Side-chain substitutions in a minibinder for a TFIIS central domain protein

The starting design is a helical minibinder of 84 residues, directed against a TFIIS central domain-containing protein from Plectus sambesii. All structures and binding outcomes described here are computed estimates, and none has been measured.

Target sequence: EVGLPRTDSIASNMSDVSQDGSSSRKASPPTPTVRQTAIPPRPLEGDEVRVKCAKMLVDALKCGDMPDGTLDPEDLAARIEEKLFDSHRGTTDKYKASLRSRVFNLRDKKNPALRENVLTGVVAPERFAVMTT

Starting binder sequence: SLSTAERVAKYKAMKKQLPDSLLSIQLVILMKVKRAKEAGGGDDDDDELEEASGEDAALLKKLKKFAKSLTAKEIDKVADAQID

Computed backbone of the complex, before any changes:
């Protein structure tokens, strides 16, 4: 009758852990991959315009000598374009006119210092995007 | 003779032959032409043509000549359309 002991194996391997609360908000994914930041997830009719504008800015930034300490021209162009887009609330006529002016100023052989200052961070791309000329 | 829409379309057809790497150069050329027109028709320089060679330079030169026949407003339409 007896006594049979409980075997030690009854231990509860089912201690489920538990309520560990799995921090469910940690289901937040490792989200910011470079791809999501560099390419919008849903291309809309303005996206091609913005891609072309950013490419024109990259080409303009790279049109001459690249000084020591140059930042990434693709990143700089994206920051200039994003500021233009935000300042004009879309790819409006004013956005396009401002884009053309920025490209013109970056390619101005009479003022190469502006391009070099943007490339090296002396002039922030967000400030360059709204400068009047 | 040609309407504004027809001139814009003709420029855009010629521009389609440019590689994308020359689009910002072509924009500078357009803006220099526009600035010369707004200043009363002064000449501009051809410095941007030196950045291209061969058929691309010839095409940029043709585009520049055609742009000189456009009004400043037509140049704005062409510059906007090249982004579309």
């Amino acid at each position: 009758e007896v006594g049979l002991p409980r075997t030690d194996s009854i231990a509860s391997n089912m201690s489920d852990v538990s309520q560990d609360g799995s921090s469910s908000r940690k289901a937040s994914p490792p989200t910011p991959t470079v791809r999501q930041t560099a390419i919008p997830p849903r291309p809309l009719e303005g996206d091609e315009v913005r891609v072309k504008c950013a490419k024109m800015l990259v080409d303009a930034l790279k049109c001459g000598d690249m000084p020591d300490g140059t930042l990434d021209p693709e990143d700089l162009a994206a920051r200039i374009e994003e500021k233009l887009f935000d300042s004009h609330r879309g790819t409006t006529d004013k956005y396009k006119a401002s884009l053309r002016s920025r490209v013109f100023n970056l390619r101005d052989k009479k003022n190469p210092a502006l391009r070099e200052n943007v490339l090296t961070g002396v002039v922030a791309p967000e400030r360059f995007a709204v400068m009047t000329t | 003779s040609l309407s504004t829409a027809e001139r814009v379309a003709k420029y855009k057809a010629m521009k389609k032959q440019l590689p994308d790497s020359l689009l910002s150069i072509q924009l500078v050329i357009l803006m220099k032409v526009k600035r010369a027109k707004e200043a009363g028709g002064g000449d501009d320089d051809d410095d941007e043509l030196e950045e291209a060679s061969g058929e691309d330079a010839a095409l940029l030169k043709k585009l520049k000549k055609f742009a000189k026949s456009l009004t400043a407003k037509e140049i704005d339409k062409v510059a906007d359309a090249q982004i579309d």

The binder lays its second helix across a largely helical face of the target. Along this helix, Ser24 and Leu27 meet target Met56, Leu27 and Met31 meet target Arg100, and Val28, Met31, Lys32 and Arg35 gather around target Phe104. Target Arg107 lies against binder Ile25 and Val28, hydrogen-bonds to Ser24 and forms a salt bridge with Glu51 of the third helix. Near the binder's C-terminus, Ile83 rests on target Val49, Met56 and Lys96, while Asp80 and Asp84 pair with target Arg100 and Lys96, respectively.

Each mutant is built from, and compared with, the best design so far, called the template. Substituted positions always belong to the binder.

1. A79V comes out ahead in the prediction. Ala79, in the fifth helix, lies against target Arg100, and valine keeps that contact. Its extra methyl groups may cover the arginine's hydrocarbon stem more fully. The gain comes despite the loss of backbone hydrogen bonds from binder Asp47 to target Lys109 and from binder Asp84 to target Lys52. This mutant becomes the template.

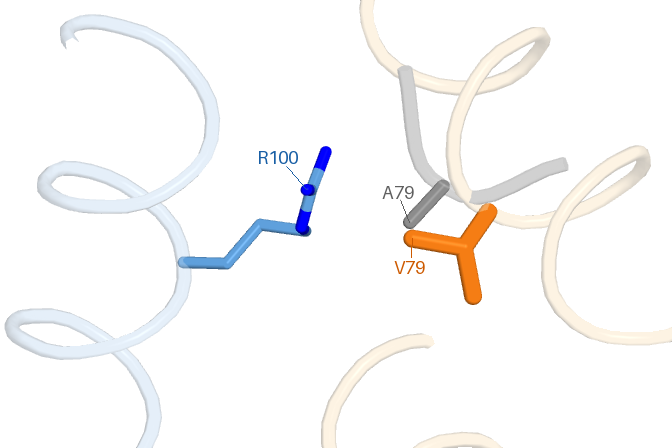
A79V beside target Arg100, with the old side chain in gray, the new one in orange and the target's residues in blue. Throughout, dashed lines are the polar contacts of just the one model drawn; the description keeps to bonds found in a majority of the models.

2. With D20E/E48D/S53E, predicted binding is improved. Loop position 20 grazes target Asp59 both before and after, Asp48 comes just within reach of target Lys109, and position 53 stays off the interface. These marginal contacts do not explain the gain, and no one substitution can be credited. All three are carried forward.

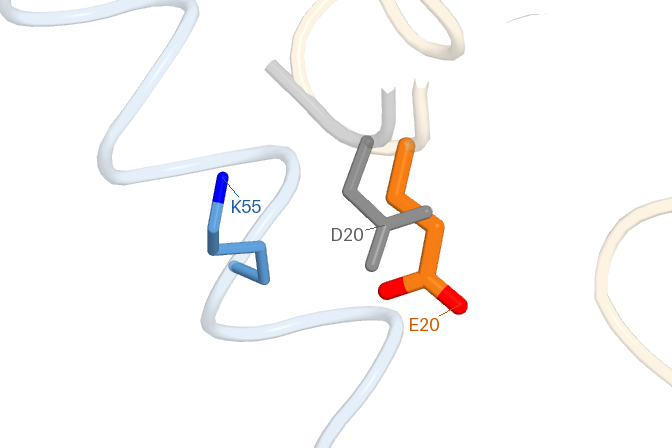
D20E shown with target Lys55.

3. V28T is predicted to be severely damaging. Val28 sits in the middle of the second helix, against target Phe104 and Arg107. Threonine has a similar shape but replaces a methyl group with a hydroxyl. It hydrogen-bonds to Arg107 and gives up the packing, while binder Arg35 gains a salt bridge to target Asp108. In this template, the polar gains apparently cannot make up for losing contact with the aromatic ring.

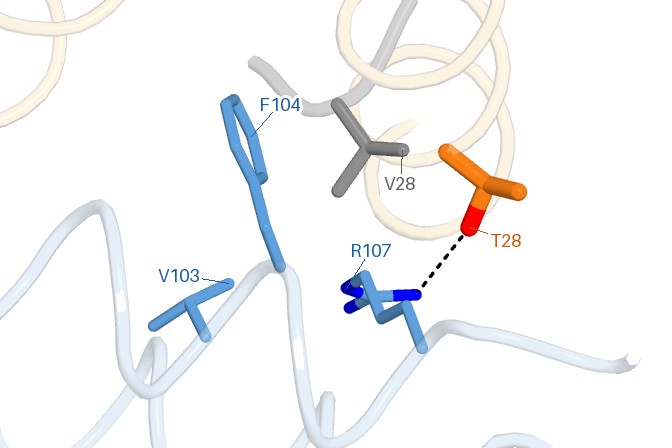
V28T among target Val103, Phe104 and Arg107.

4. K73A leaves predicted binding essentially unchanged. This position in the fifth helix makes no lasting contact with the target as either lysine or alanine, so the charge appears dispensable. The template is retained.

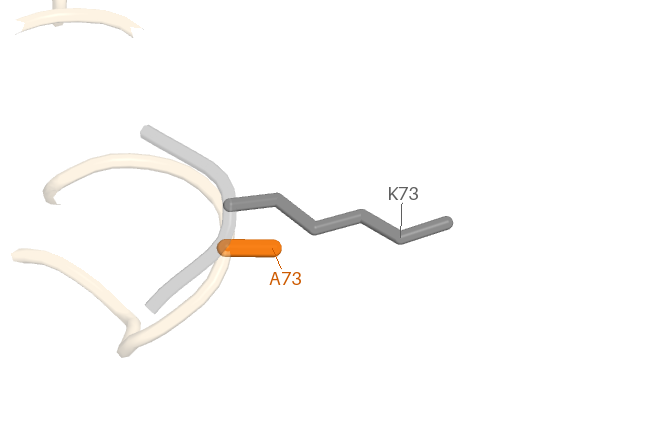
K73A, with no target residue close enough to be drawn.

5. G42D is predicted to be tolerated, with no clear gain. The substitution adds a negative charge to a binder loop, but neither glycine nor aspartate engages the target from there. It is not adopted.

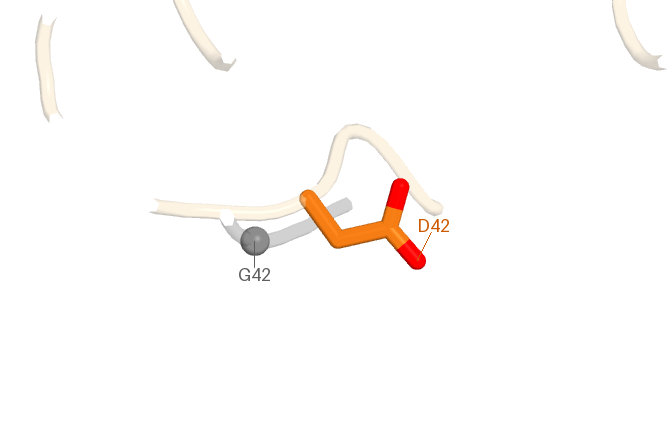
G42D, with no target residue near enough to appear.

6. S24T/V28T falls far behind in the prediction. In the template, Ser24 touches target Met56 and hydrogen-bonds to target Arg107, while Val28 lies against Arg107 and Phe104. The mutant cannot be placed reliably on the target, so its contacts are unknown. Since V28T alone is very costly in this template, the result says little about Thr24.

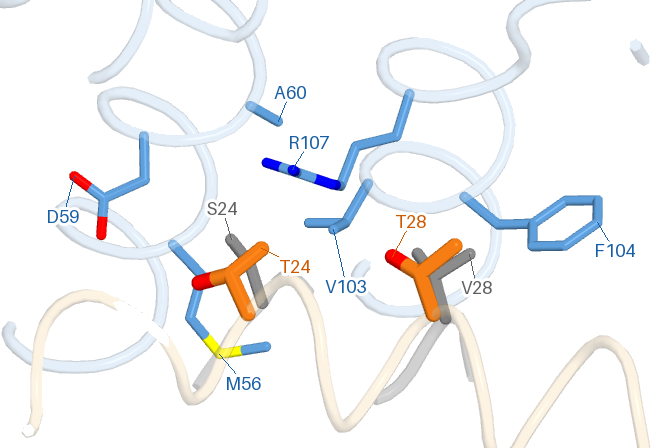
S24T/V28T with target Met56, Asp59, Ala60, Val103, Phe104 and Arg107.

7. M31A/K32Y/D47E is much less likely to bind, by the model. Met31 normally spans target Arg100 and Phe104, Lys32 flanks Phe104, and Asp47 touches target Lys109. No dependable binding arrangement emerges for the mutant. Shortening one neighbor of Phe104 while adding a bulky ring to another may spoil the fit, although the three effects cannot be separated.

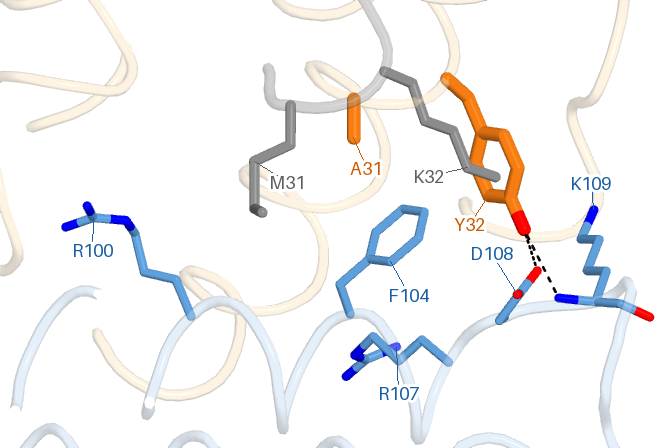
K32Y and M31A near target Arg100, Phe104, Arg107, Asp108 and Lys109.

8. Q82L is predicted to be advantageous. Gln82, in the fifth helix, makes a backbone hydrogen bond with target Lys52, whereas leucine only brushes that residue. Binder Met31 also loses contact with target Arg100, so the contacts offer no explanation for the gain. Leucine's preference for helices may contribute. The mutant becomes the template.

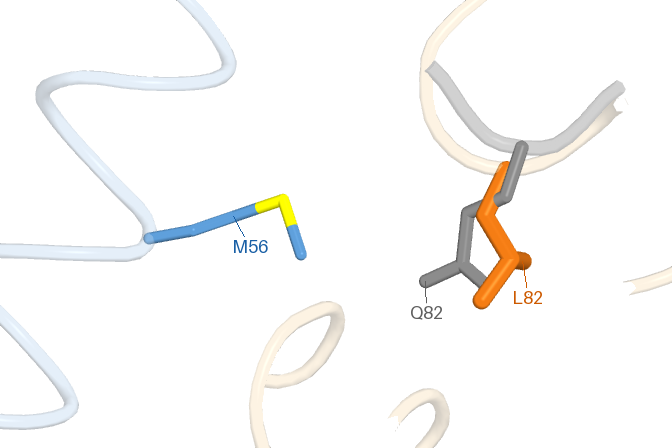
Q82L shown with target Met56.

9. Predicted binding is reduced by I25Y. Ile25 lies against target Arg107, but the larger tyrosine hardly reaches it, suggesting that this ring fits poorly here. Binder Met31 recovers its contact with target Arg100, while binder Asp47 loses touch with target Lys109. Isoleucine stays.

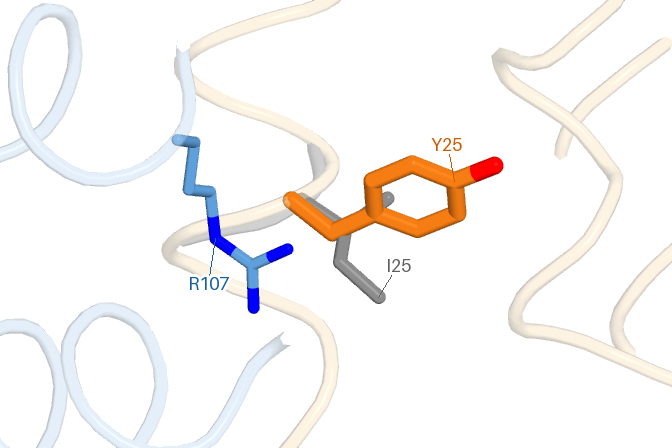
I25Y beside target Arg107.

10. S21G/I25T/D84E comes out behind in the prediction. Position 21 remains peripheral, skimming target Asp59 and now Lys55. Thr25 trades isoleucine's packing against target Arg107 for a hydrogen bond. In the template, Asp84 has a salt bridge to target Lys96 and again a backbone hydrogen bond to target Lys52, but Glu84 makes only faint contact with target Val49 and Lys52. The changes at 25 and 84 are both plausible causes, and none of the three is kept.

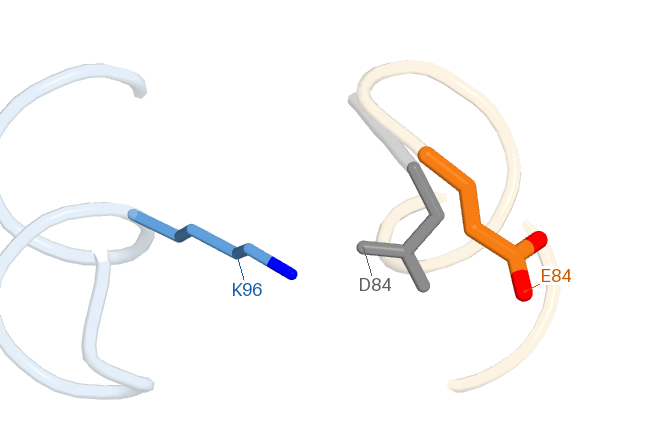
D84E shown with target Lys96.

11. V28T/D47E is more likely to bind, by the model. This time Thr28 keeps the contact with target Phe104 while hydrogen-bonding to target Arg107. Glu47 touches target Lys109 as aspartate did. Arg107 also gains a salt bridge to binder Asp48 and releases its hydrogen bond to binder Ser24. The contrast with mutant 3 suggests that threonine suits position 28 when the Phe104 contact survives. That difference could arise from Glu47, from the intervening Q82L or from both. The pair enters the template.

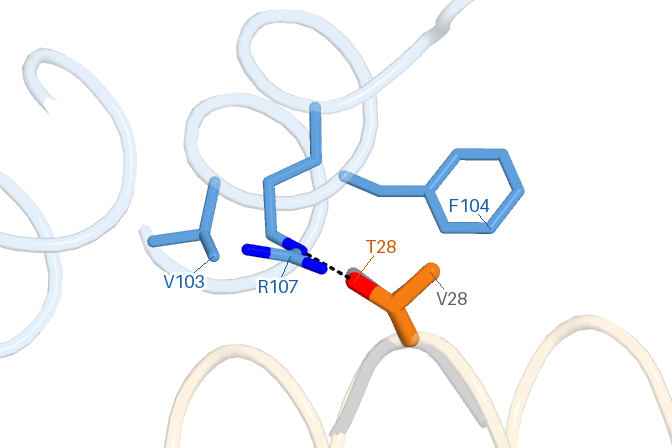
V28T with target Val103, Phe104 and Arg107.

12. I25S/T28V sharply reduces predicted binding. Ser25 hydrogen-bonds to target Arg107 in place of isoleucine's nonpolar contact, and Val28 lies against target Phe104 and Arg107 without threonine's hydrogen bond. Binder Ser24 re-engages Arg107, but binder Asp48 loses its salt bridge there. Valine serves well at 28 in earlier templates, which casts suspicion on Ser25, though neither substitution is isolated. The template stands.

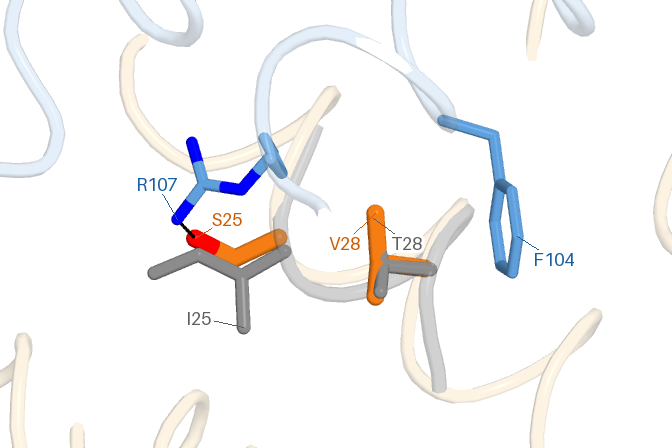
T28V and I25S beside target Phe104 and Arg107.

13. L70M makes no appreciable difference in the prediction. One nonpolar side chain replaces another in a loop, and neither has a persistent contact with the target. Leucine is retained.

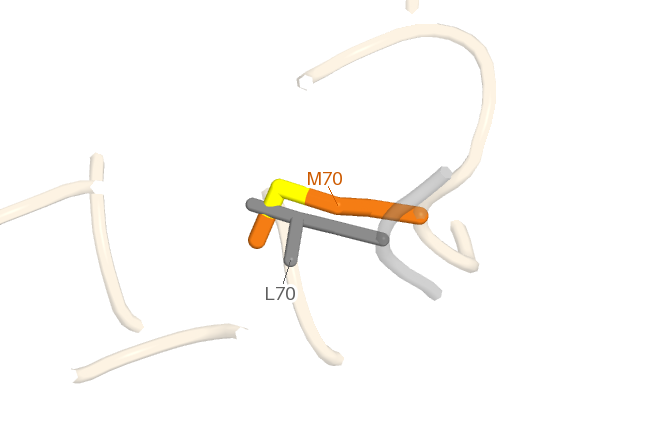
L70M, with no target residue within drawing range.

14. S24V/K32I/D84Q is predicted to be highly damaging. It alters the residues that meet target Met56, Phe104 and Lys96, respectively, and the resulting complex is too uncertain to interpret. Valine lacks serine's hydroxyl, isoleucine is shorter and more branched than lysine, and neutral glutamine cannot form a salt bridge. Any of these could contribute.

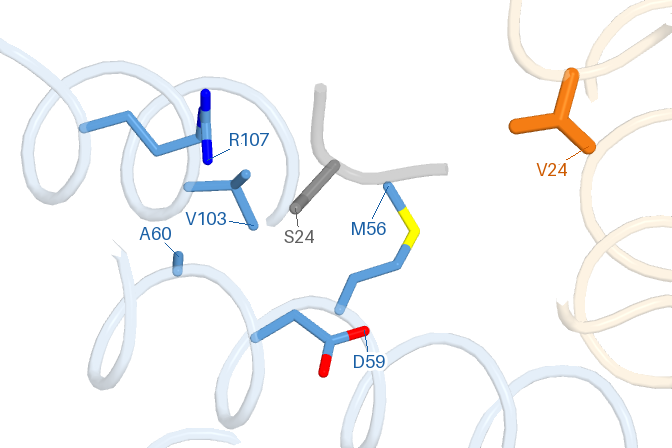
S24V laid onto the earlier design's pose, with target Met56, Asp59, Ala60, Val103 and Arg107.

15. For E20D/I25V/L27R/L82R, predicted binding is greatly reduced. The model again finds no trustworthy placement. In the template, Glu20 and Leu82 are at the fringe near target Lys52, Ile25 meets target Arg107, and Leu27 nestles among target Met56, Arg100 and Val103. Arg27 is a likely culprit, since it would bring a positive charge into a largely nonpolar site beside another arginine, but it is not tested alone.

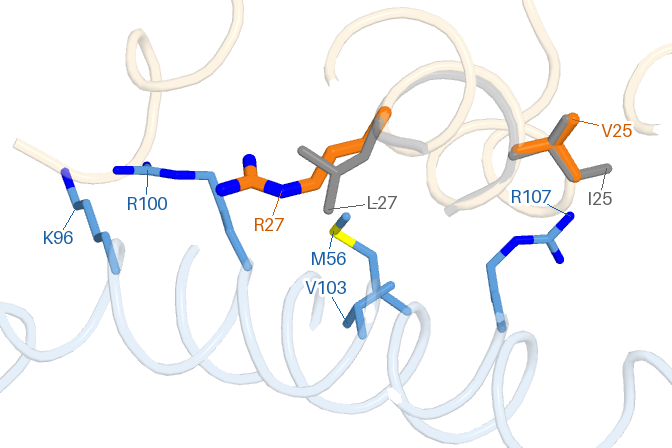
L27R and I25V laid onto the earlier design's pose, with target Met56, Lys96, Arg100, Val103 and Arg107.

16. S24T/K62M/K65A/I75L comes out ahead in the prediction. Ser24 touches only target Met56, whereas Thr24 hydrogen-bonds to that residue's backbone and fits against target Asp59, Ala60, Val103 and Arg107. Positions 62, 65 and 75 remain outside the interface. Binder Leu82 now reaches target Met56, and binder Asp84 pairs with target Lys52. Less favorably, binder Lys15 approaches that same lysine, and binder Glu51 loses a salt bridge to target Lys109. Threonine's hydroxyl and added methyl offer the most direct explanation, though the other substitutions may act through the fold. All four are carried forward.

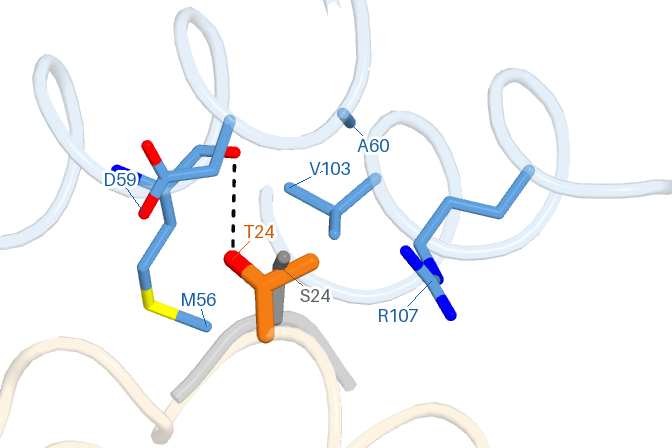
S24T among target Met56, Asp59, Ala60, Val103 and Arg107.

17. K32Y makes the design far less likely to bind, by the model. Tyrosine touches target Phe104 just as lysine does, but binder Met31 loses contact with target Arg100, and binder Arg35 ends up near the like-charged target Lys110. The rigid ring may displace neighbors that the flexible lysine accommodates. Lysine is kept.

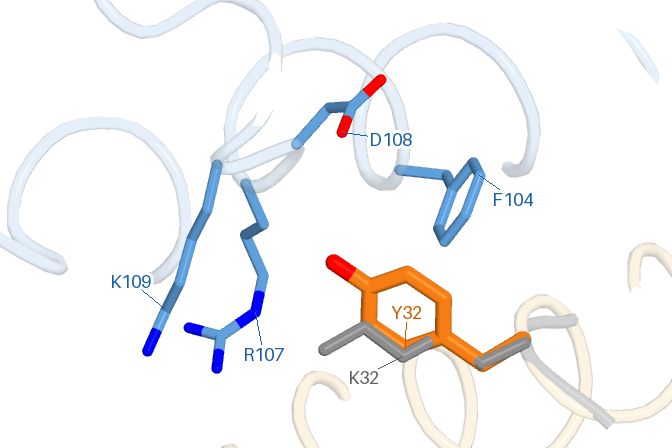
K32Y with target Phe104, Arg107, Asp108 and Lys109.

18. I25F/M31L/E51P lands far behind in the prediction. Phe25 makes fuller contact with target Arg107 than Ile25 now does, and Leu31 keeps methionine's contacts with target Arg100 and Phe104. Pro51, however, abolishes a salt bridge to Arg107 and may distort the third helix. Binder Thr24 also loses its hydrogen bond to the target's Met56 backbone and its contacts with target Ala60 and Val103. These losses probably outweigh the added packing, and the mutant is set aside.

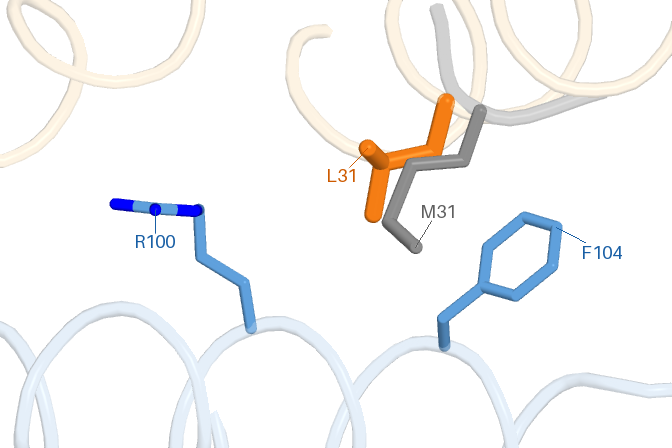
M31L beside target Arg100 and Phe104.

19. K32G/L82Y is predicted to be strongly damaging. Glycine, which tends to destabilize helices, retains only slight contact with target Phe104. Tyr82 merely skims target Lys52 and Met56, where leucine sits firmly against Met56. Binder Thr24 gains a hydrogen bond to target Asp59 but withdraws from target Val103 and Arg107. Binder Glu51 and Asp84 gain salt bridges to target Lys109 and Lys96, respectively, and binder Lys15 moves clear of target Lys52. These electrostatic gains apparently fail to offset the weaker packing.

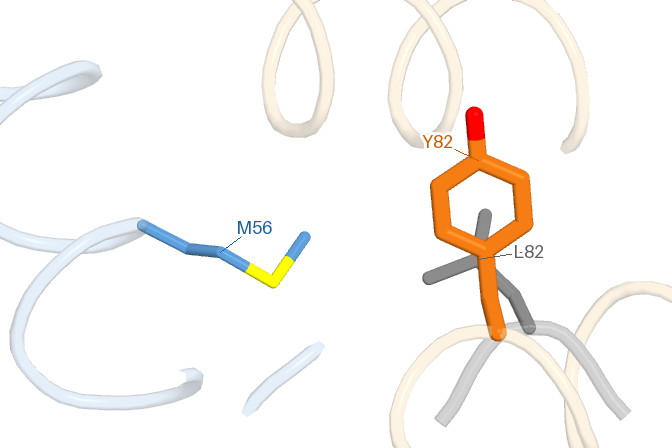
L82Y shown with target Met56.

The best design overall is mutant 16, which is far ahead of the starting design in the prediction and has a confidently modelled interface. It carries D20E/S24T/V28T/D47E/E48D/S53E/K62M/K65A/I75L/A79V/Q82L.

Final binder sequence: SLSTAERVAKYKAMKKQLPESLLTIQLTILMKVKRAKEAGGGDDDDEDLEEAEGEDAALLKMLKAFAKSLTAKELDKVVDALID

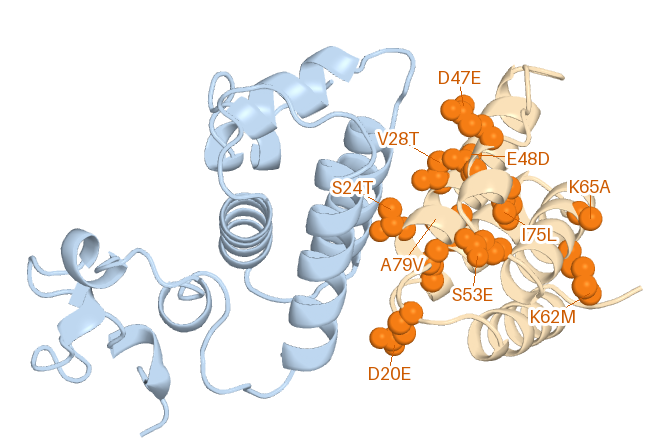
The final complex, with the target in pale blue, the binder in pale orange and the side chains that differ from the start as orange spheres.

The predictions favor a binder that covers target Met56, Val103 and Phe104, together with the stem of Arg100, using closely fitting side chains. The second helix supplies much of this cover through Leu27 and Met31, with the long, flexible Lys32 and Arg35 flanking Phe104. Positions 24 and 28 suit threonine, which can both pack and hydrogen-bond, provided that residue 28 stays against Phe104. Isoleucine remains the preferred residue at 25. Near the binder's C-terminus, nonpolar Val79 meets target Arg100, Leu82 meets target Met56, and Ile83 lies among target Cys53, Met56, Lys96, Leu99 and Arg100.

Around this core, the favored design answers the target's positive charges with acidic side chains: Asp48 and Glu51 for Arg107, Asp80 for Arg100, and Asp84 for Lys52. The predictions disfavor tyrosine at 25 or 32 and, less certainly because they occur only in combinations, small polar residues at 25, arginine at 27, glycine at 32, proline at 51, tyrosine at 82 and replacement of Asp84. Single substitutions at 42, 70 and 73, away from the interface, matter little. Above all, the model favors adding polar contacts only where the packing against Met56 and Phe104 is preserved.